# A nanobody against Neisseria RodA

The binder covered a surface of the Neisseria rod shape-determining protein RodA made up of a short helix, a neighboring strand and the loops and helices around them. The target sequence may represent only one domain of the protein.

Target: MLIEENTATAATAITAYHQGVIEAGGEMWTQPIVLKSDTITLMADKKPLELHTGDFFQTASDEVLPEVIIVGTGAKQEFIHPKIIAEAASRGVGLECMNTASACRTLVLLQGEGRSVWAWLWP

Starting nanobody (VHH): EVQLVESGGGLVQPGRSLTLSCAASGFTVSTYVMGWYRQAPGKQRELVAAIQGDMADYADSVKGRFTISRDNAKNSIYLQMNSLRPEDTALYYCAAIKLRFPPTTYWGQGTQVTVSS

Backbone model:
């Protein structure tokens, strides 16, 4: 008898991506979202270059940090400030920015391998 | 083999300038996020500056005084440090951040900067 781990991880599973729409956690998302641990939440109304390190890492948090953070910037890859990537690396966290199609594929791969991963995604 | 070699550190008086250099081998600096970090005695290592493509960022404590730059032909990055203060005294490290699966950060050996009367 096996099981129930797959059910918990399905809460943040990405099942499809179309430009402008992410299907995740059994819902369709047309606004930017954050996939973190077992939850999906709406992201604050920000563009990728408006993000700063505090959007990813809270001071005085008990959270266990992921191995990787994936940032999907929409139809085209946009950039985030390299300071954020460097500060994530200081915490032992890999942070990579790519277009959302690539981000979704990477996230599915990492989740399927049982890796600890968070995602910030623009549809 | 990835290698990063820092140079240019030394003892300087407050208000003076230094340029640190970081020569890279085993990879191309333009394809990585490159950074300068520093560690003062008894403190944690902290980011000073980072560069990716044409975008550079700085820690608040050094903005307006330090400049990071990249020379692709020499496969090197630099840190121009102006208006040095005693609190800038630290061991300065060059870093290359490879963010492919799995993520990896490569570090140099460090170069000492001492700002003292």
């Amino acid at each position: 008898m096996l099981i129930e781990e797959n059910t918990a991880t399905a809460a943040t599973a990405i099942t499809a991506y179309h430009q402008g729409v992410i299907e995740a956690g059994g819902e369709m998302w047309t606004q930017p979202i954050v996939l973190k641990s077992d939850t999906i939440t709406l992201m604050a109304d920000k563009k990728p270059l408006e993000l700063h390190t505090g959007d990813f890492f809270q001071t005085a948090s008990d959270e266990v940090l992921p191995e990787v953070i994936i940032v999907g910037t929409g139809a085209k890859q946009e950039f985030i400030h390299p300071k954020i990537i460097a500060e994530a690396a200081s915490r032992g966290v890999g942070l990579e920015c790519m277009n959302t199609a690539s981000a979704c594929r990477t996230l599915v791969l990492l989740q399927g391998e049982g890796r600890s991963v968070w995602a910030w995604l623009w549809p | 083999e990835v290698q990063l070699v820092e140079s240019g550190g030394g003892l300087v008086q407050p208000g003076r300038s230094l340029t640190l250099s970081c020569a890279a081998s085993g990879f191309t600096v333009s394809t990585y996020v490159m950074g300068w970090y520093r560690q003062a005695p008894g403190k944690q290592r902290e980011l000073v500056a980072a560069i990716q493509g044409d975008m550079a960022d700085y820690a608040d404590s050094v903005k307006g005084r330090f400049t990071i730059s990249r020379d692709n032909a020499k496969n090197s990055i630099y840190l121009q440090m102006n208006s040095l203060r005693p609190e800038d005294t630290a061991l300065y490290y060059c870093a290359a951040i490879k963010l492919r699966f799995p993520p990896t950060t490569y570090w140099g050996q460090g170069t000492q900067v001492t700002v003292s009367s």

Every structure and binding outcome here was computed, and none was measured. Numbering runs sequentially along each chain, not by an antibody scheme.

In the starting model, the binder's CDR2 loop lay against target H81, P82 and K83, with framework residue L47 alongside. CDR1 touched target I85, and CDR3 reached from that helix to target G94, E96 and L110. Each round was built on and compared with the baseline, the best design up to that point.

## The helix and the neighboring strand

Round 1. Computationally, the binder carrying A to W at position 50 bound far less favorably than the starting baseline. This CDR2 alanine had rested on target P82, and with tryptophan the binder could not be placed reliably. The large ring probably had no room against the helix.

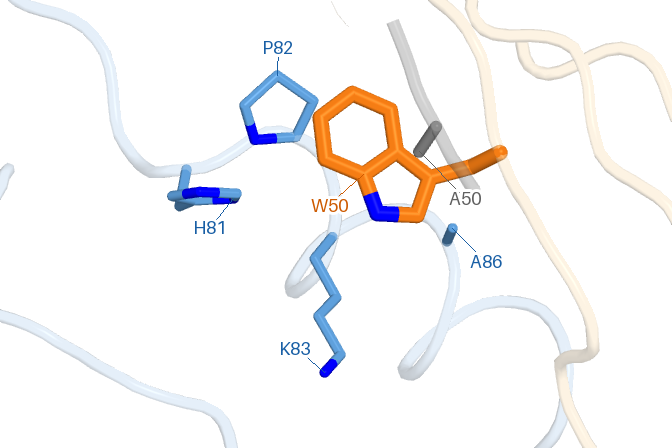
A to W at position 50 near target H81, P82, K83 and A86, with the old side chain gray, the new one orange and target residues blue. In every panel, a dashed line is a polar contact in that particular model; only those that persist from model to model count as bonds in the text.

Round 2. The modeled complex suggested that L to G at position 99, in CDR3, tightened binding. Leucine had lain against target I85 and E96, whereas glycine only grazed E96. Those contacts did not explain the gain, although a more flexible backbone may have suited the loop as it then stood. G99 entered the baseline.

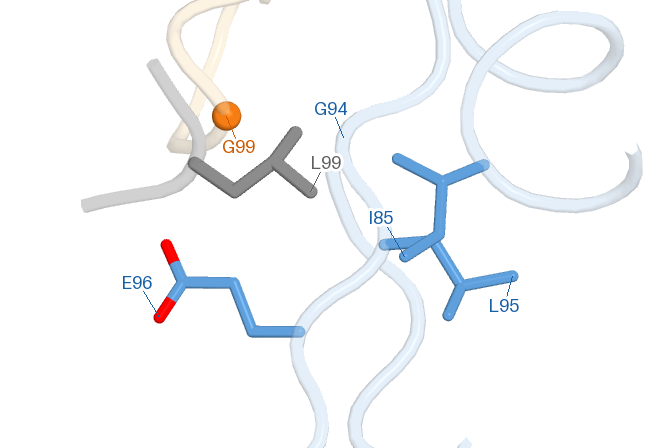
L to G at position 99, with target I85, G94, L95 and E96.

Round 3. D to Y at position 57, in CDR2, sharply weakened predicted affinity. Aspartate had nestled against target H81, P82 and K83, hydrogen bonding to H81 and to the K83 backbone. The tyrosine variant gave no dependable pose, so the loss of these bonds was only a plausible cause.

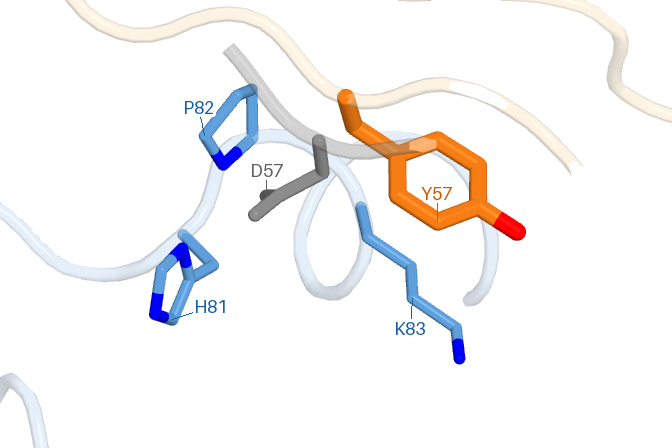
D to Y at position 57, with target H81, P82 and K83.

Round 4. For the binder carrying D to A at position 57, the modeled association was disfavored relative to the baseline. Alanine still touched target K83 but made none of aspartate's hydrogen bonds, and among other shifts binder A50 left target P82. Since alanine added no bulk, the missing polar group seemed the likelier problem.

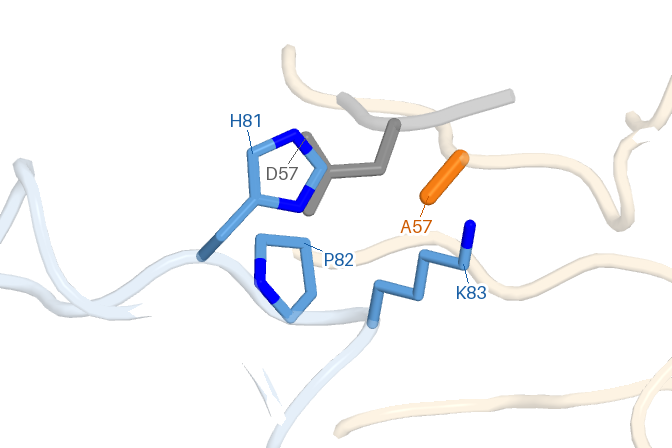
D to A at position 57, with target H81, P82 and K83.

Round 5. Computationally, the binder carrying P to G at position 102 bound more favorably than the baseline. This CDR3 proline had made no lasting contact. Glycine brushed target E67, V68, G94 and R115, and the backbone of binder F101 gained a hydrogen bond to R115. Removing the rigid ring may have let the loop settle closer. The substitution was kept.

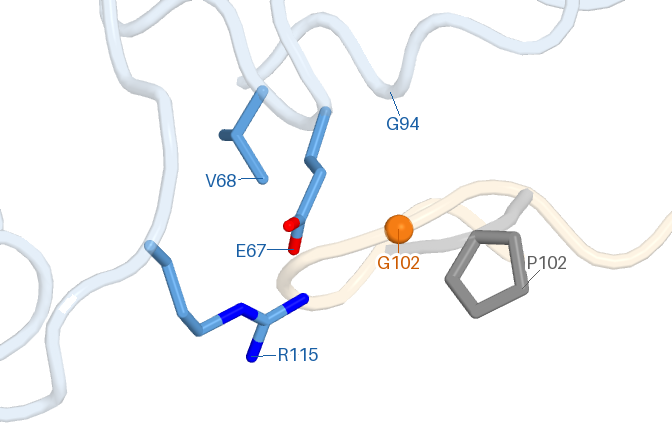
P to G at position 102, with target E67, V68, G94 and R115.

Round 6. The modeled complex suggested that D to S at position 57 left binding about the same. Serine lost target H81, as did binder M55, but stayed against target P82 and K83 and kept the hydrogen bond to the K83 backbone. That bond therefore appeared to matter more than the one to H81. The baseline retained D57.

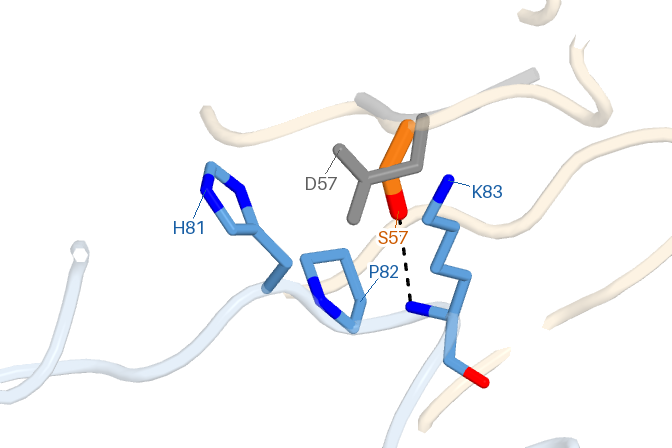
D to S at position 57, with target H81, P82 and K83.

Round 7. Together, D to S at position 57, F to Y at position 101 and P to V at position 103 improved predicted affinity. S57 behaved as before. Y101 kept phenylalanine's contacts with target T106, L110 and R115, and added packing and a backbone hydrogen bond to E96. V103, like proline, covered target A89, G92, V93 and G94. Serine alone had been neutral, which pointed toward the CDR3 pair without singling out either member. All three substitutions were carried forward.

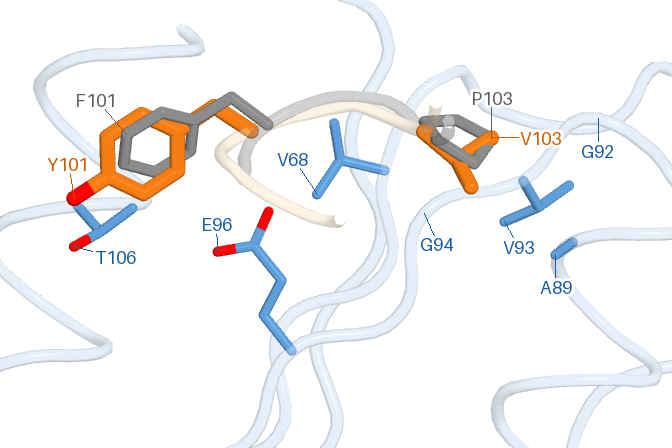
F to Y at position 101 and P to V at position 103, with target residues including A89, G94, E96 and T106.

## CDR3 around target E96

Round 8. For the binder carrying R to Y at position 100, the computed association was on par with the baseline. Both residues bonded to target E96 through their own backbone, which probably made the side chain unimportant. Binder Y101 picked up target I70 to no evident benefit, and R100 stayed.

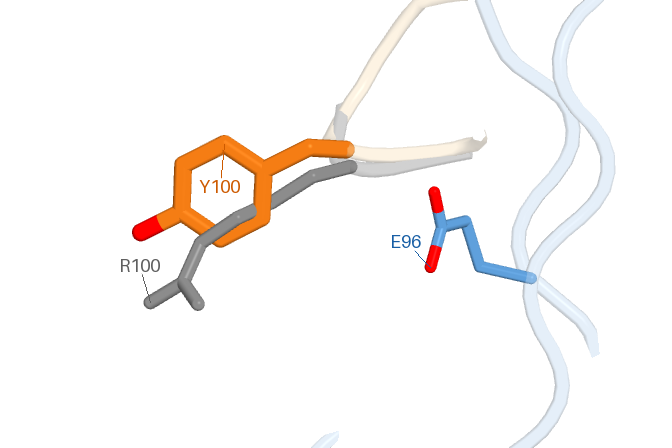
R to Y at position 100, with target E96.

Round 9. Computationally, the binder carrying G to L at position 99 bound more favorably than the baseline. Where glycine had skimmed target E96, leucine packed against I85, G94 and E96, bridging helix and strand. This reversed the preference of round 2, perhaps because the intervening CDR3 substitutions had reshaped the loop to seat leucine better. L99 returned to the baseline.

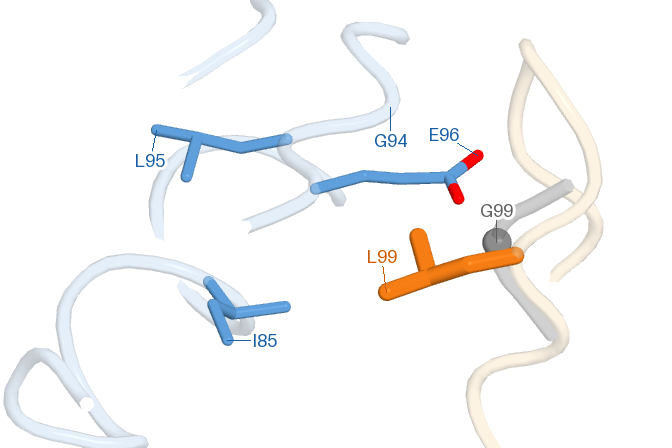
G to L at position 99, with target I85, G94, L95 and E96.

Round 10. The modeled complex suggested that Y to D at position 101 loosened binding. Aspartate kept the backbone hydrogen bond to target R115 but lost the one to E96, along with the ring's packing on E96, T106 and L110. A short, negative side chain was probably ill suited to a partly nonpolar patch beside a glutamate.

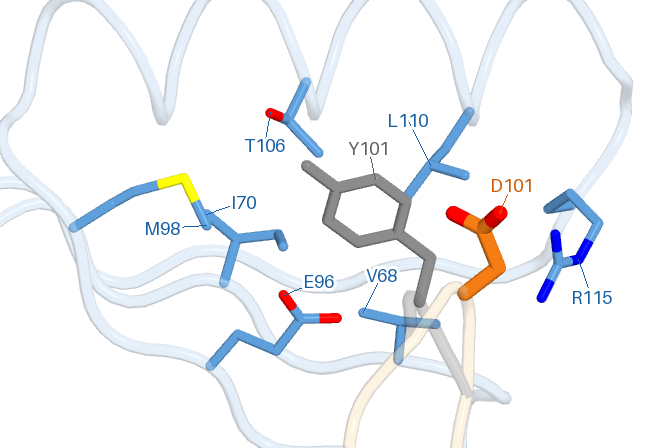
Y to D at position 101, with target residues including E96, T106, L110 and R115.

## Both ends of the target helix

Round 11. S to W at position 57 weakened predicted affinity. Tryptophan leaned on target K83 without serine's hydrogen bond to its backbone. Binder Y37, L47 and Q52 also lost their respective contacts with target A86, E87 and P82, suggesting that the ring disturbed the fit along the helix.

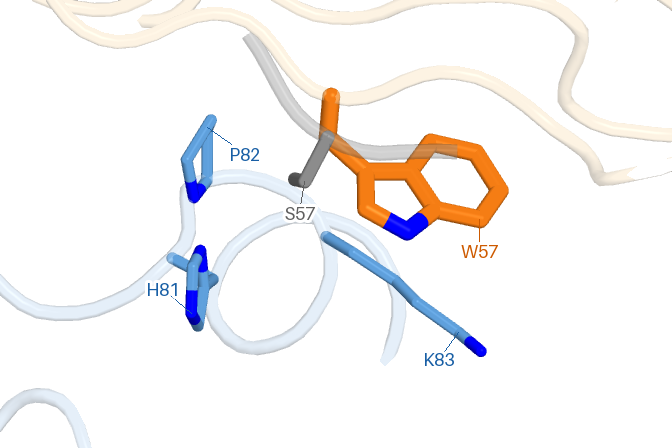
S to W at position 57, with target H81, P82 and K83.

Round 12. For the binder carrying A to V at position 50, the modeled association roughly matched the baseline. Valine reached beyond target P82 to K83 and A86, but hydrogen bonds from binder Y37 to target A86 and from binder Y58 to target K83 disappeared. Gains and losses may have canceled, and A50 was retained.

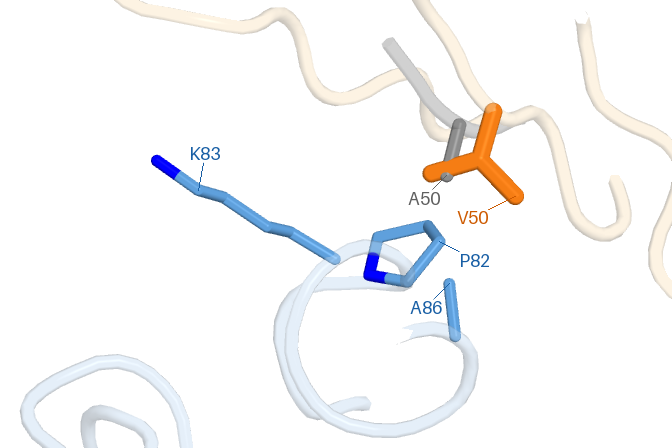
A to V at position 50, with target P82, K83 and A86.

Round 13. Computationally, the binder carrying V to W at position 103 bound less favorably than the baseline. Tryptophan left valine's site at target A89, G92 and V93 for V68 and L110, and hydrogen bonded to E96. It seemed to crowd its own loop: binder L99 came off target I85 and G94, and binder Y101 lost its backbone bond to E96.

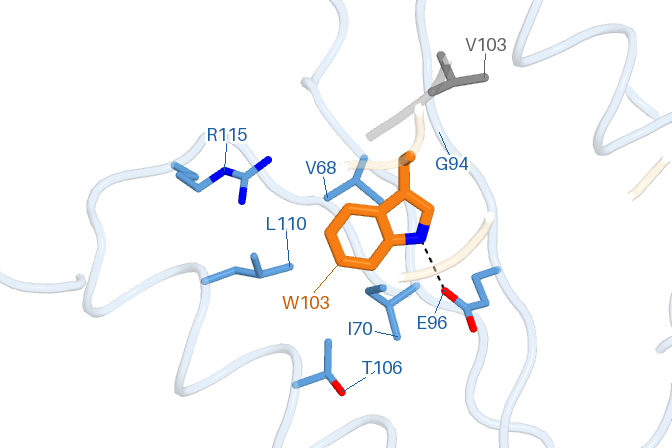
V to W at position 103, with target residues including V68, G94, E96 and L110.

Round 14. The modeled complex suggested that A to L at position 50, Y to K at position 58 and V to A at position 103 together greatly loosened binding. L50 added contact with target K83 and A86, but K58 in CDR2 lost tyrosine's backbone bond to K83, and A103 held only target A89. Binder V33, Y37 and L47 also lost helix contacts. No single substitution could be blamed.

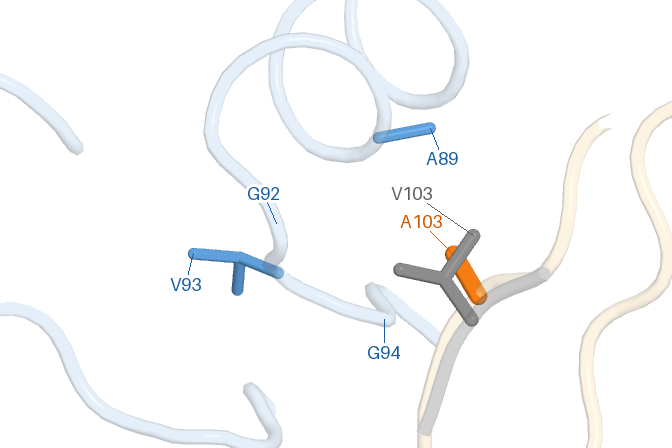
V to A at position 103, with target A89, G92, V93 and G94.

## The target strand and its flanking helices

Round 15. L to F at position 99 greatly weakened predicted affinity. Phenylalanine kept leucine's contacts with target I85, G94 and E96 and added L95, while binder Y101 stopped packing against E96. Such modest shifts did not account for so large a drop, though the rigid ring may have strained the loop.

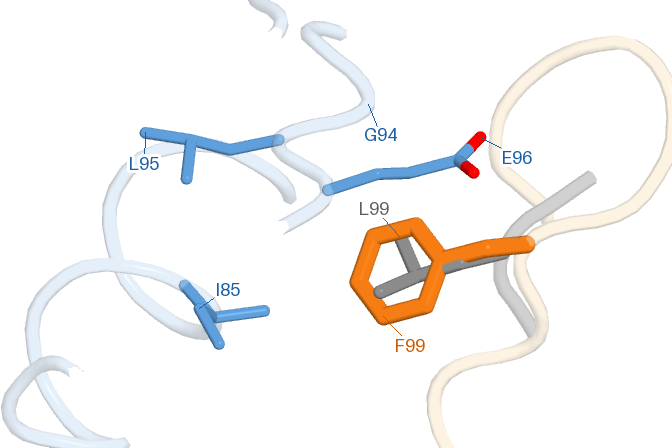
L to F at position 99, with target I85, G94, L95 and E96.

Round 16. For the binder carrying Y to Q at position 58, L to K at position 99 and V to L at position 103, the computed association was strongly disfavored relative to the baseline. Q58 and L103 kept their predecessors' contacts. K99 lost target G94 but formed a salt bridge with E96 and a hydrogen bond to the L95 backbone, and binder D60 paired with target K83. The contacts left the result unexplained. Stripping water from lysine may have been costly, but that substitution was not tested alone.

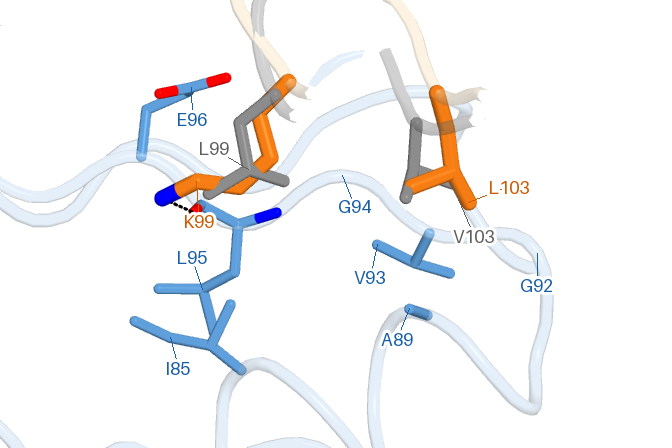
L to K at position 99 and V to L at position 103, with target residues including I85, A89, L95 and E96.

Round 17. Computationally, the binder carrying Y to H at position 101 bound comparably to the baseline. Histidine preserved the backbone bonds to target E96 and R115 and the contact with L110. It traded packing against E96 and T106 for another hydrogen bond to E96, apparently an even exchange. Y101 stayed.

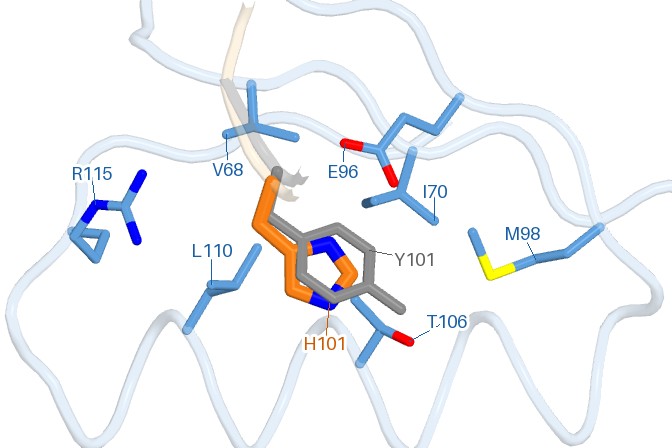
Y to H at position 101, with target residues including E96, T106, L110 and R115.

Round 18. The modeled complex suggested that S to I at position 57 greatly loosened binding. Isoleucine pressed against target P82 and K83 but could not replace serine's hydrogen bond, and binder Y37 and L47 lost helix contacts. Nonpolar packing again seemed a poor substitute for bonding to the K83 backbone.

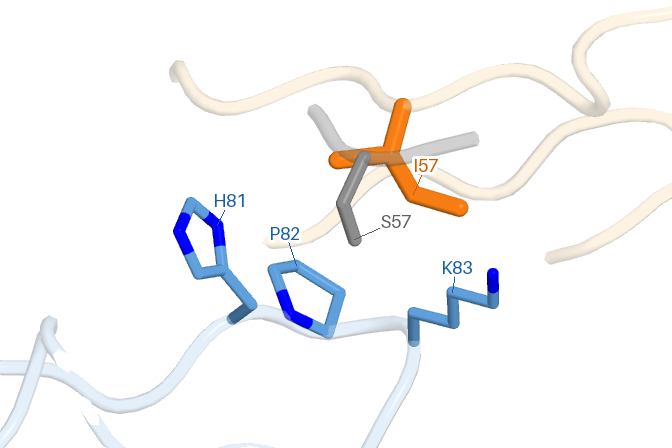
S to I at position 57, with target H81, P82 and K83.

Round 19. Y to F at position 101 left predicted affinity essentially unchanged. Phenylalanine kept the packing against target E96, T106 and L110 and the backbone bonds to E96 and R115, and also reached I70. The tyrosine hydroxyl thus appeared dispensable, and the baseline stood.

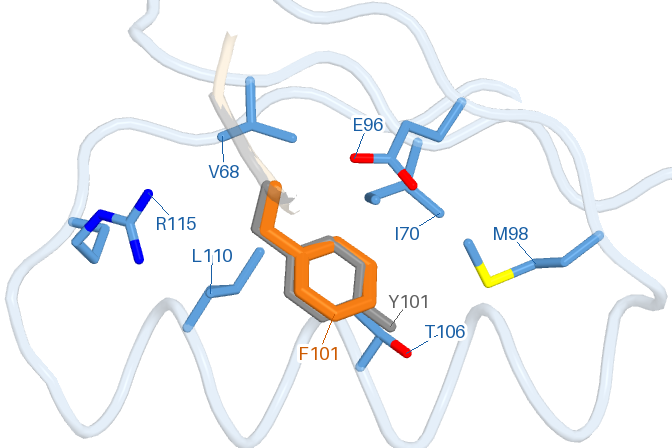
Y to F at position 101, with target residues including I70, E96, T106, L110 and R115.

## The whole interface

The best design was the baseline set in round 9: EVQLVESGGGLVQPGRSLTLSCAASGFTVSTYVMGWYRQAPGKQRELVAAIQGDMASYADSVKGRFTISRDNAKNSIYLQMNSLRPEDTALYYCAAIKLRYGVTTYWGQGTQVTVSS

It differed from the start by D to S at position 57, F to Y at position 101, P to G at position 102 and P to V at position 103. Its interface was modeled with confidence, and it was predicted to bind far better than the start.

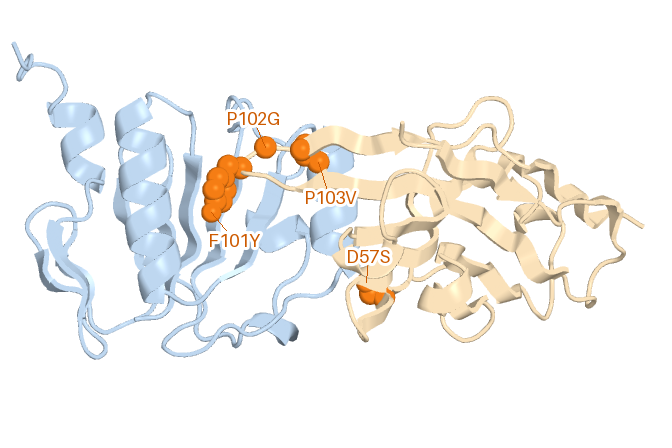
The final complex, with the target pale blue, the binder pale orange and the side chains that differ from the start as orange spheres.

Against the target helix, the predictions favored a small polar residue at binder position 57, serine or aspartate, able to hydrogen bond to the backbone of target K83. Alanine, isoleucine, tyrosine and tryptophan all fared worse there. Binder position 50, facing target P82, accepted alanine or valine but not tryptophan.

Along the strand, the predictions favored a CDR3 whose backbone bonded to target E96 and R115, with glycine over proline at binder position 102. Position 101 called for an aromatic ring against target L110, whether tyrosine, phenylalanine or histidine, while position 100 took arginine or tyrosine equally. Valine at position 103 fitted beside target A89 and G94. Leucine was preferred at position 99, but only in the remodeled loop. The CDR3 substitutions to avoid were aspartate at 101, phenylalanine at 99 and tryptophan at 103, and even added contacts or salt bridges did not ensure tighter predicted binding.